Side-chain swaps in a nanobody against a Zymoseptoria tritici CFEM protein

The target is the extracellular membrane protein (CFEM domain-containing) of Zymoseptoria tritici.

Target sequence: MKLAALFVLAAAGAALADKAGYYCAGLTGPQFDGICAQLKQQKSSRTSGVCCPYAGHLVELRKACENAKSDESTSLHPIPPTEDSGCD

Starting nanobody, numbered sequentially along the chain: QVQLQESGGGLVQPGGSLRLSCAASGSIRYILRDGWYRQAPGKQREQVATIDYSGTTNYADSVKGRFTISRDNAKNTVYLQMNSLKPEDTAVYYCNAVTITPSRTVEHSWGQGTQVTVSS

Modelled complex:
Amino acid sequence: MKLAALFVLAAAGAALADKAGYYCAGLTGPQFDGICAQLKQQKSSRTSGVCCPYAGHLVELRKACENAKSDESTSLHPIPPTEDSGCD
Amino acid sequence: QVQLQESGGGLVQPGGSLRLSCAASGSIRYILRDGWYRQAPGKQREQVATIDYSGTTNYADSVKGRFTISRDNAKNTVYLQMNSLKPEDTAVYYCNAVTITPSRTVEHSWGQGTQVTVSS
Repeated sequence: MKLAALFVLAAAGAALADKAGYYCAGLTGPQFDGICAQLKQQKSSRTSGVCCPYAGHLVELRKACENAKSDESTSLHPIPPTEDSGCD
Repeated sequence: QVQLQESGGGLVQPGGSLRLSCAASGSIRYILRDGWYRQAPGKQREQVATIDYSGTTNYADSVKGRFTISRDNAKNTVYLQMNSLKPEDTAVYYCNAVTITPSRTVEHSWGQGTQVTVSS
């Protein structure tokens, strides 16, 4: 009679709202993963070179991407909504 | 590995037009962004035009209204239509692609370049 309570935990792990995922055009996957880690933001669980900023940290992430190379243009862009960003 | 092949460069008179093409081949999970860049002798490479997966474009101020970037997704080919060409457009033009590989890494690929010369 109390088996229904055990299945509530299984649903809690499904379909969590995604954070937006971002890549930095002009950086390799490992380069941007390094920046993501330095800023203590979440790296994508699926894709090297994708960063998942916590709420309120997008501007900081964008600035870090744009300042990553002094002699080359770099810019922050969202992962398409049709691609799994790996940002939970 | 993604391979990019540019074509369509050449010699043209001021006011003329050229259309550059860049065909992508190799192992691609997803194309995030395509771009055209140029480098004149003794100058840094500069961004000319970009187009992302959604069709959103961006242009350098020096080419707005004269150049148009477009993409044919069926052919994995990006184009740069260059109209009203000026001598200052003389450069080697490179295409660039930002992709996700099948092993799920963001990668950048460059073509070998195609020469555009605008002279009277």

All structures and outcomes here come from a predictive model, not from measurement, and real binding may differ.

What happens with I100->E, in the nanobody's CDR3 loop?

Prediction: The design underperforms the starting sequence in silico. I100 rests against the target's E83, whereas glutamate lies against the target's T47. The nanobody's Y30 now touches E83, but its R104 loses a salt bridge to that residue. A new negative charge so near an acidic loop probably disturbs the pairing. The starting sequence remains the working design.

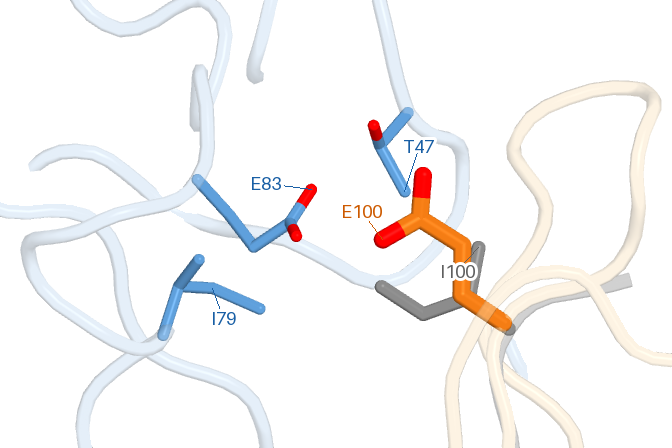
I100->E near the target's T47, I79 and E83, with the old side chain gray, the new one orange and target residues blue. Throughout, dashed lines are the polar contacts of just the one model drawn; the description keeps to bonds found in a majority of the models.

What about V106->S, further along CDR3?

Prediction: It ranks far lower. V106 nestles against the target's Y23 and G49, while its backbone hydrogen-bonds to the backbone of the target's G29 and S48. With serine, the model finds no reliable pose. Serine can form the same backbone bonds, so the likely loss is the nonpolar side chain that holds this stretch in place.

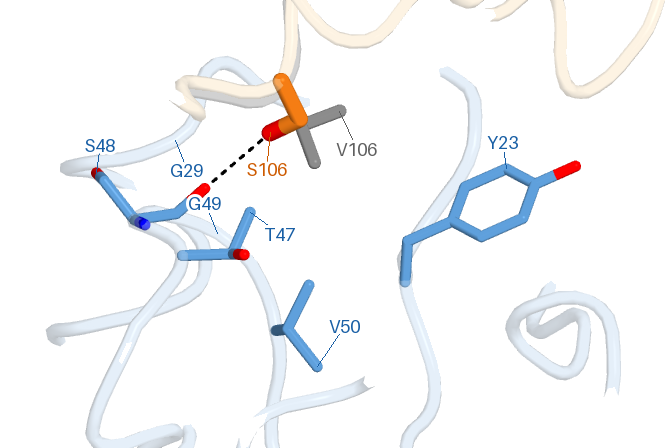
V106->S among the target's Y23, G29, S48 and G49.

How does proline fare in I100->P?

Prediction: The swap is expected to diminish binding sharply. Where isoleucine lies against the target's E83, proline leaves the whole complex uncertain. Its ring restricts the backbone and removes an amide hydrogen, which may keep CDR3 from taking the shape it needs.

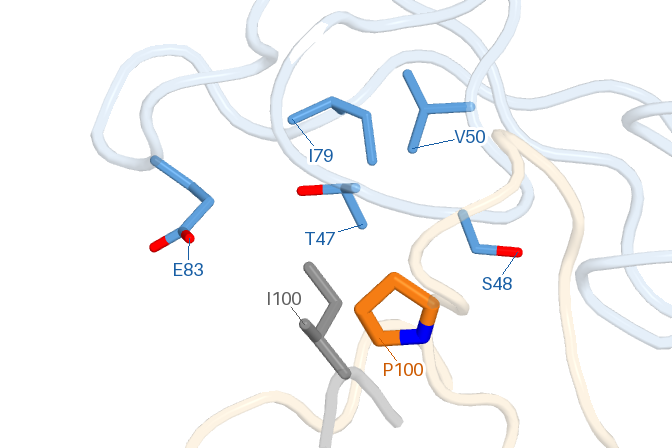
I100->P, laid onto the working design's pose, near the target's T47, I79 and E83.

Turning to CDR1, what does R29->S do?

Prediction: The ranking is essentially unchanged. The nanobody's R29 forms a salt bridge with the target's E83, and serine makes no lasting contact. Elsewhere, the nanobody's Y30 gains a contact with E83 and its R104 loses one with the target's T47. This salt bridge seems dispensable here, perhaps because R104 also pairs with E83. The working design keeps R29.

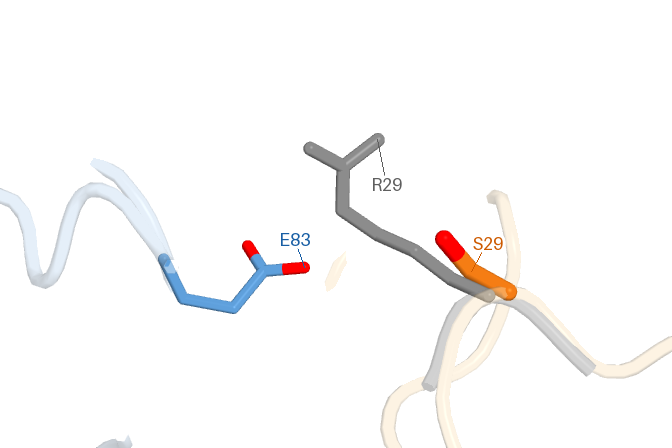
R29->S beside the target's E83.

And the CDR3 arginine, with R104->T?

Prediction: This design underperforms badly in silico. R104 lies along the target's R46 and T47, despite sharing a positive charge with R46. It also bonds backbone to backbone with the target's S48 and forms a salt bridge with E83. Threonine yields no convincing complex, plausibly because it has neither the reach nor the charge to link these two target loops.

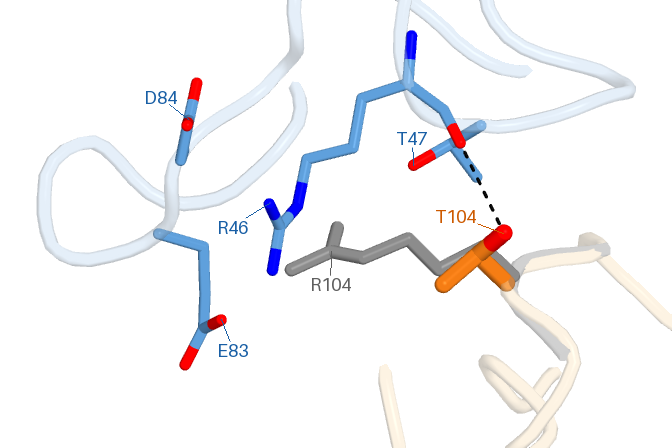
R104->T with the target's R46, T47, E83 and D84.

What follows from exchanging isomers in CDR1, with L32->I?

Prediction: The design ranks far below the working design. L32 fits against a nonpolar patch made of the target's Y23, I79 and P80, and with isoleucine the nanobody cannot be placed with confidence. The two residues are equal in size, but isoleucine branches closer to the backbone. That suggests shape matters here as well as hydrophobicity.

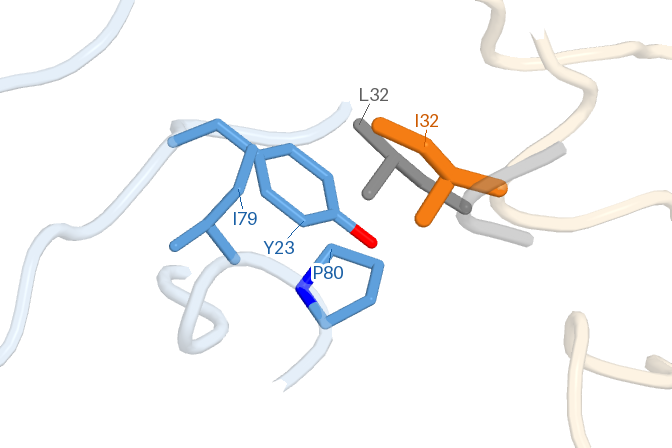
L32->I against the target's Y23, I79 and P80.

One position along, what is the effect of R33->I?

Prediction: It is predicted to diminish binding. The nanobody's R33 lies across A25 and H77 on the target's strands, while isoleucine keeps no stable contact. The pose shifts: the nanobody gains contacts with the target's D84 and I79, but L32 leaves the target's Y23 and R104 leaves T47. Arginine's long side chain may help set the angle of approach.

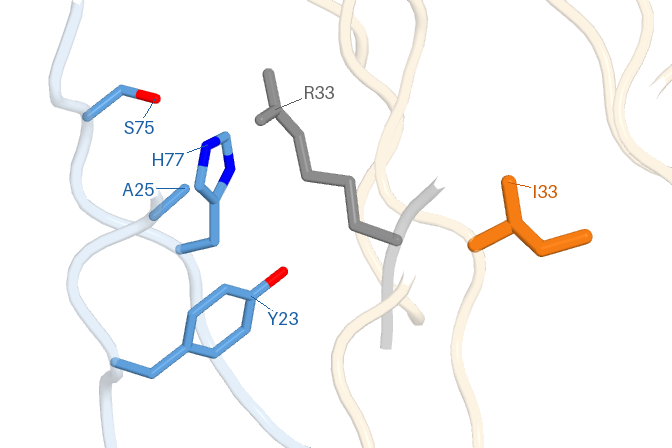
R33->I facing the target's Y23, A25, S75 and H77.

Back in CDR3, what does an aromatic ring do in T105->Y?

Prediction: The design ranks lower. Threonine and tyrosine both touch the target's S48, so the difference shows up elsewhere. The nanobody's Y30 picks up the target's E83, but its R104 loses the salt bridge there and Y53, in CDR2, loses the target's P81. The ring may nudge neighbouring residues out of position.

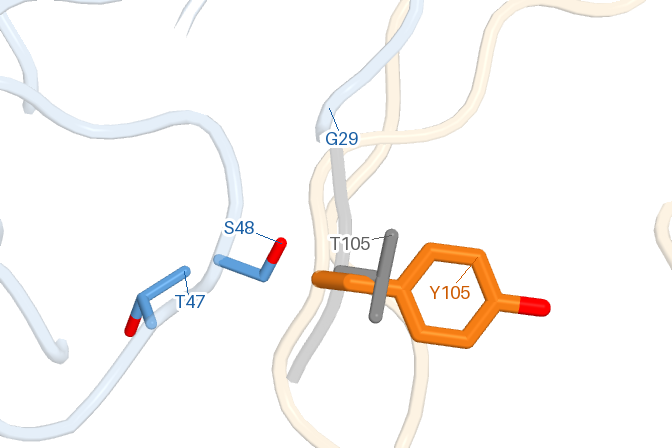
T105->Y near the target's G29, T47 and S48.

How does a small polar residue behave in L32->S?

Prediction: A steep drop in binding is expected. Serine cannot cover the target's Y23, I79 and P80 as leucine does, and no dependable pose emerges. Taken with the isoleucine result, this implies that the patch needs nonpolar bulk of a particular shape.

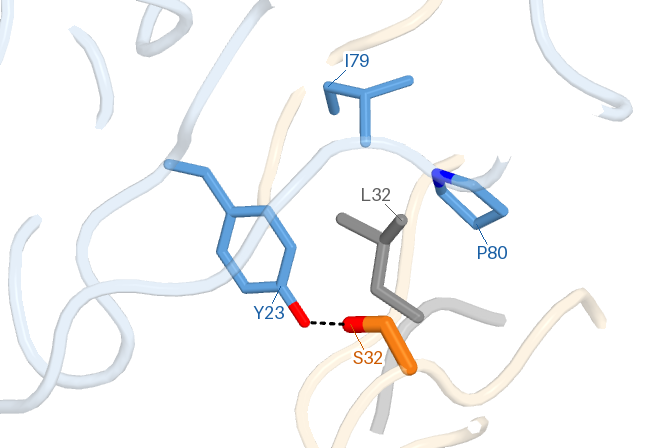
L32->S against the target's Y23, I79 and P80.

What if the CDR3 valine grows, in V106->L?

Prediction: The design falls far behind in silico. Valine's contacts with the target's Y23 and G49, and its backbone bonds, give way to an unsettled complex. Leucine is nonpolar too, but it is longer and branches further out. Since serine also ranks far lower, the site appears to suit a compact hydrophobic group.

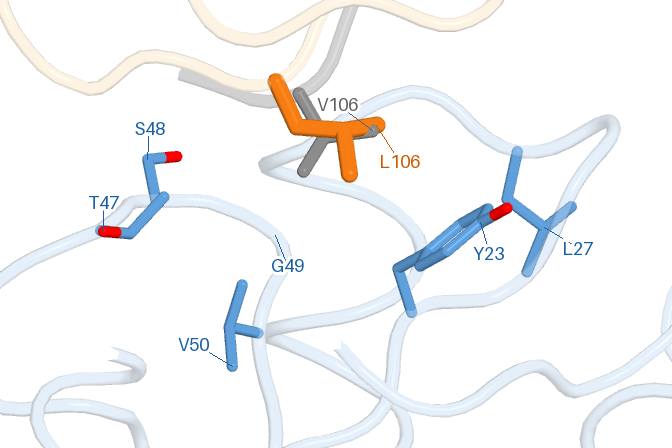
V106->L among the target's Y23, L27, S48 and G49.

And the same residue one position earlier, T105->L?

Prediction: It ranks level with the working design. Leucine touches the target's S48 just as threonine does, and the other contacts hold. The threonine hydroxyl therefore seems unnecessary, and the position accepts a moderately larger side chain, though tyrosine carries a cost. T105 stays.

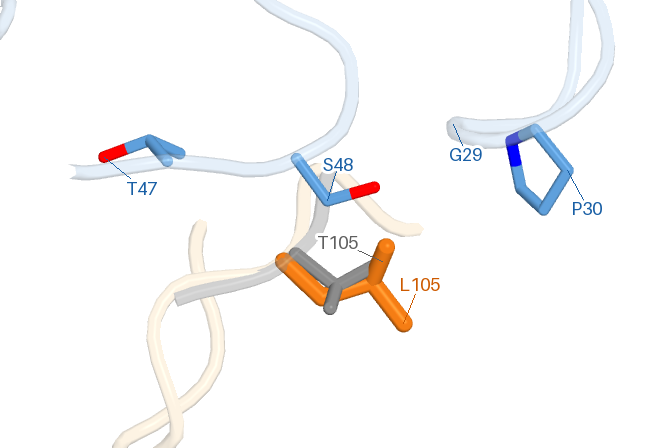
T105->L near the target's G29, P30, T47 and S48.

What comes of trading a ring for a charge in CDR1, with Y30->R?

Prediction: The swap is predicted to boost binding. The nanobody's Y30 rests on the target's P80 and hydrogen-bonds to T82, whereas arginine forms a salt bridge with the target's D84. The nanobody's R29 also pairs with D84 and its I100 settles against it, although Y53 loses the target's P81. Engaging more of this acidic loop probably outweighs the lost contacts. This becomes the working design.

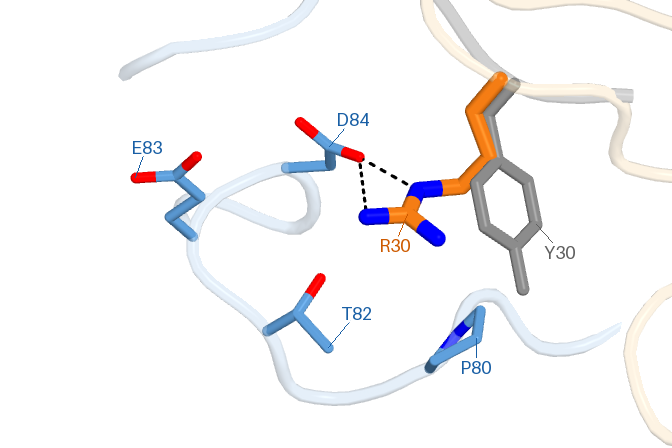
Y30->R beside the target's P80, T82, E83 and D84.

With R30 in place, what does R104->G do?

Prediction: It ranks much lower. Glycine keeps the backbone bond to the target's S48 but gives up the contacts with R46, T47 and E83. The nanobody's R29, R30 and I100 all lose the target's D84, while I100 returns to E83 and Y53 to P81. As with threonine, the arginine side chain seems to be what is missed, and here its loss is felt as far away as CDR1.

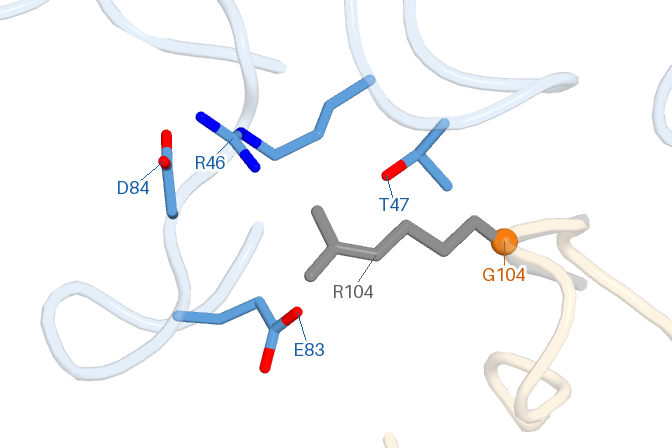
R104->G with the target's R46, T47, E83 and D84.

What does shortening a CDR1 side chain do in R33->S?

Prediction: The design underperforms in silico. In the working design, the nanobody's R33 leans on the target's H77, whereas serine only grazes the target's Y23. A nonpolar and a polar replacement both rank lower, so the common problem may be insufficient reach.

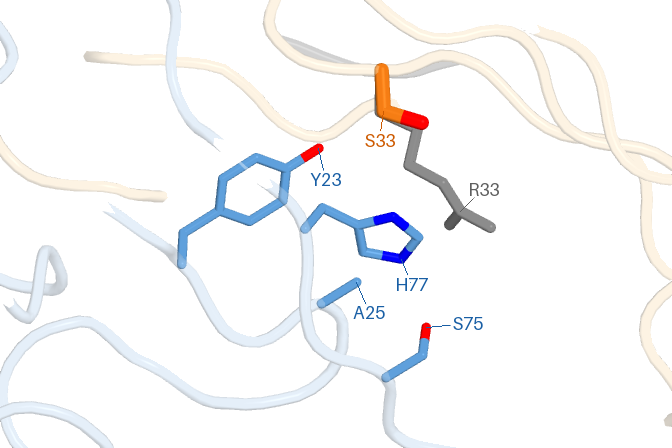
R33->S facing the target's Y23, A25, S75 and H77.

How does a neutral polar group compare, in R30->N?

Prediction: Binding is expected to diminish. Asparagine hydrogen-bonds to the target's E83 in place of arginine's salt bridge with D84. The nanobody's R29 and I100 lose D84 too, with I100 moving back to E83 and Y53 regaining P81. Like tyrosine, asparagine offers a hydrogen bond without a charge, which supports the idea that a long, positive side chain suits this position.

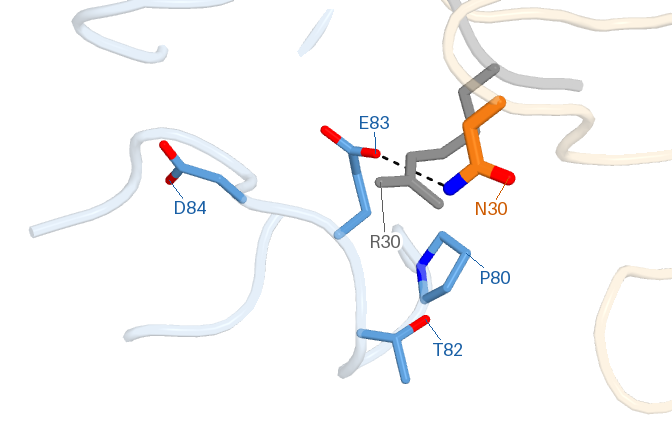
R30->N beside the target's P80, T82, E83 and D84.

Next door, what happens with R29->W?

Prediction: The ranking drops a long way. The nanobody's R29 now pairs with both E83 and D84 on the target, but tryptophan merely brushes E83. The nanobody's R30 switches from D84 to E83, its I100 loses D84, and its R104 loses the bridge to E83. Serine makes little difference in the starting sequence, so the cause may be tryptophan's bulk, a larger role for R29 alongside R30, or both.

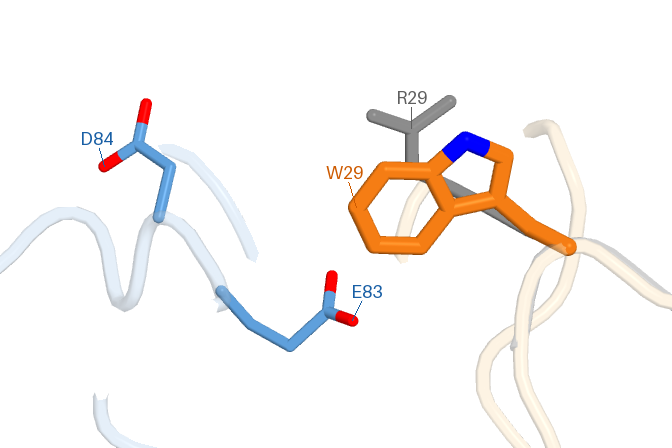
R29->W beside the target's E83 and D84.

What about a larger hydrophobic group at the base of CDR3, V98->F?

Prediction: It underperforms by a wide margin in silico. Valine touches the target's Y23, while phenylalanine extends to A25 and G26 as well, and the nanobody's Y53 gains the target's I79. These added contacts do not explain the drop. Crowding is one possibility, and a broader contact evidently need not mean a better fit.

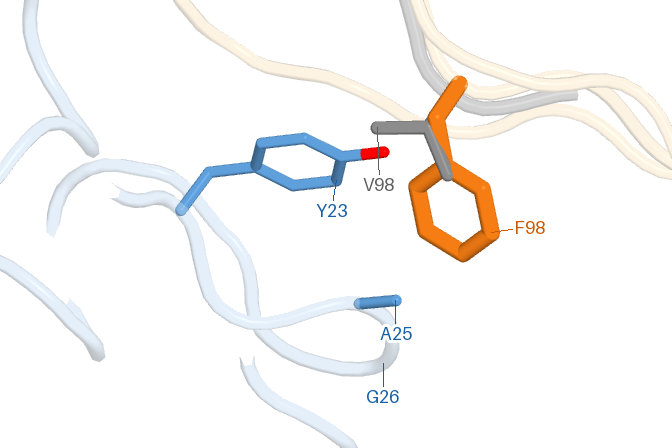
V98->F against the target's Y23, A25 and G26.

What does a shorter acidic side chain do in CDR3, with E107->D?

Prediction: This design outperforms the working design in silico and takes its place. Neither glutamate nor aspartate makes a sustained contact with the target, so the contacts leave the gain unexplained. The position lies between the nanobody's V106 and H108, which do touch the target, and an effect on loop shape is conceivable.

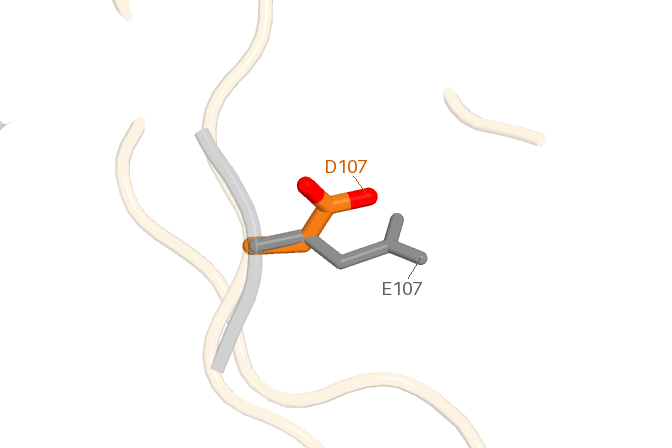
E107->D, with no target residue close enough to be drawn.

The best design overall carries Y30->R/E107->D. It ranks far higher than the starting nanobody, and its interface is modelled with confidence.

Final sequence: QVQLQESGGGLVQPGGSLRLSCAASGSIRRILRDGWYRQAPGKQREQVATIDYSGTTNYADSVKGRFTISRDNAKNTVYLQMNSLKPEDTAVYYCNAVTITPSRTVDHSWGQGTQVTVSS

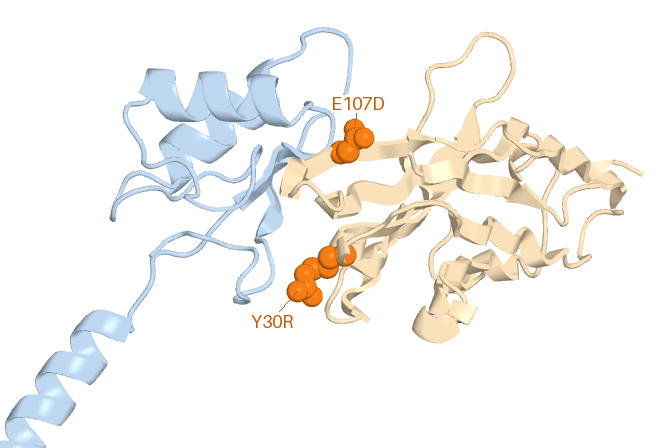
The final complex, with the target pale blue, the nanobody pale orange and the side chains that differ from the start as orange spheres.

What, then, does this target want from a binder? At its acidic E83 and D84, the predictions favor long, positive side chains. The nanobody's R104 pairs with E83 while bonding to the backbone of the target's S48, and its R30 pairs with D84 and, in the final model, hydrogen-bonds to T82. The nanobody's R29 reaches both acids, though the evidence that it is needed is mixed.

Around the target's Y23, the predictions favor precisely shaped nonpolar residues: leucine at nanobody position 32 and valine at 98 and 106, with the backbone of V106 bonded to the target's G29 and S48. They also favor the reach of the nanobody's R33 toward the target's H77, isoleucine at nanobody position 100 and, for reasons unclear, aspartate at 107. Position 105 takes threonine or leucine equally well. The nanobody's Y53 and H108 also touch the target, but their preferences are untested.

The predictions argue against shortening the nanobody's arginines at 30, 33 and 104, placing glutamate or proline at 100, and adding aromatic bulk at 29, 98 or 105. At 32 and 106, even a similar hydrophobic residue is expected to diminish binding greatly.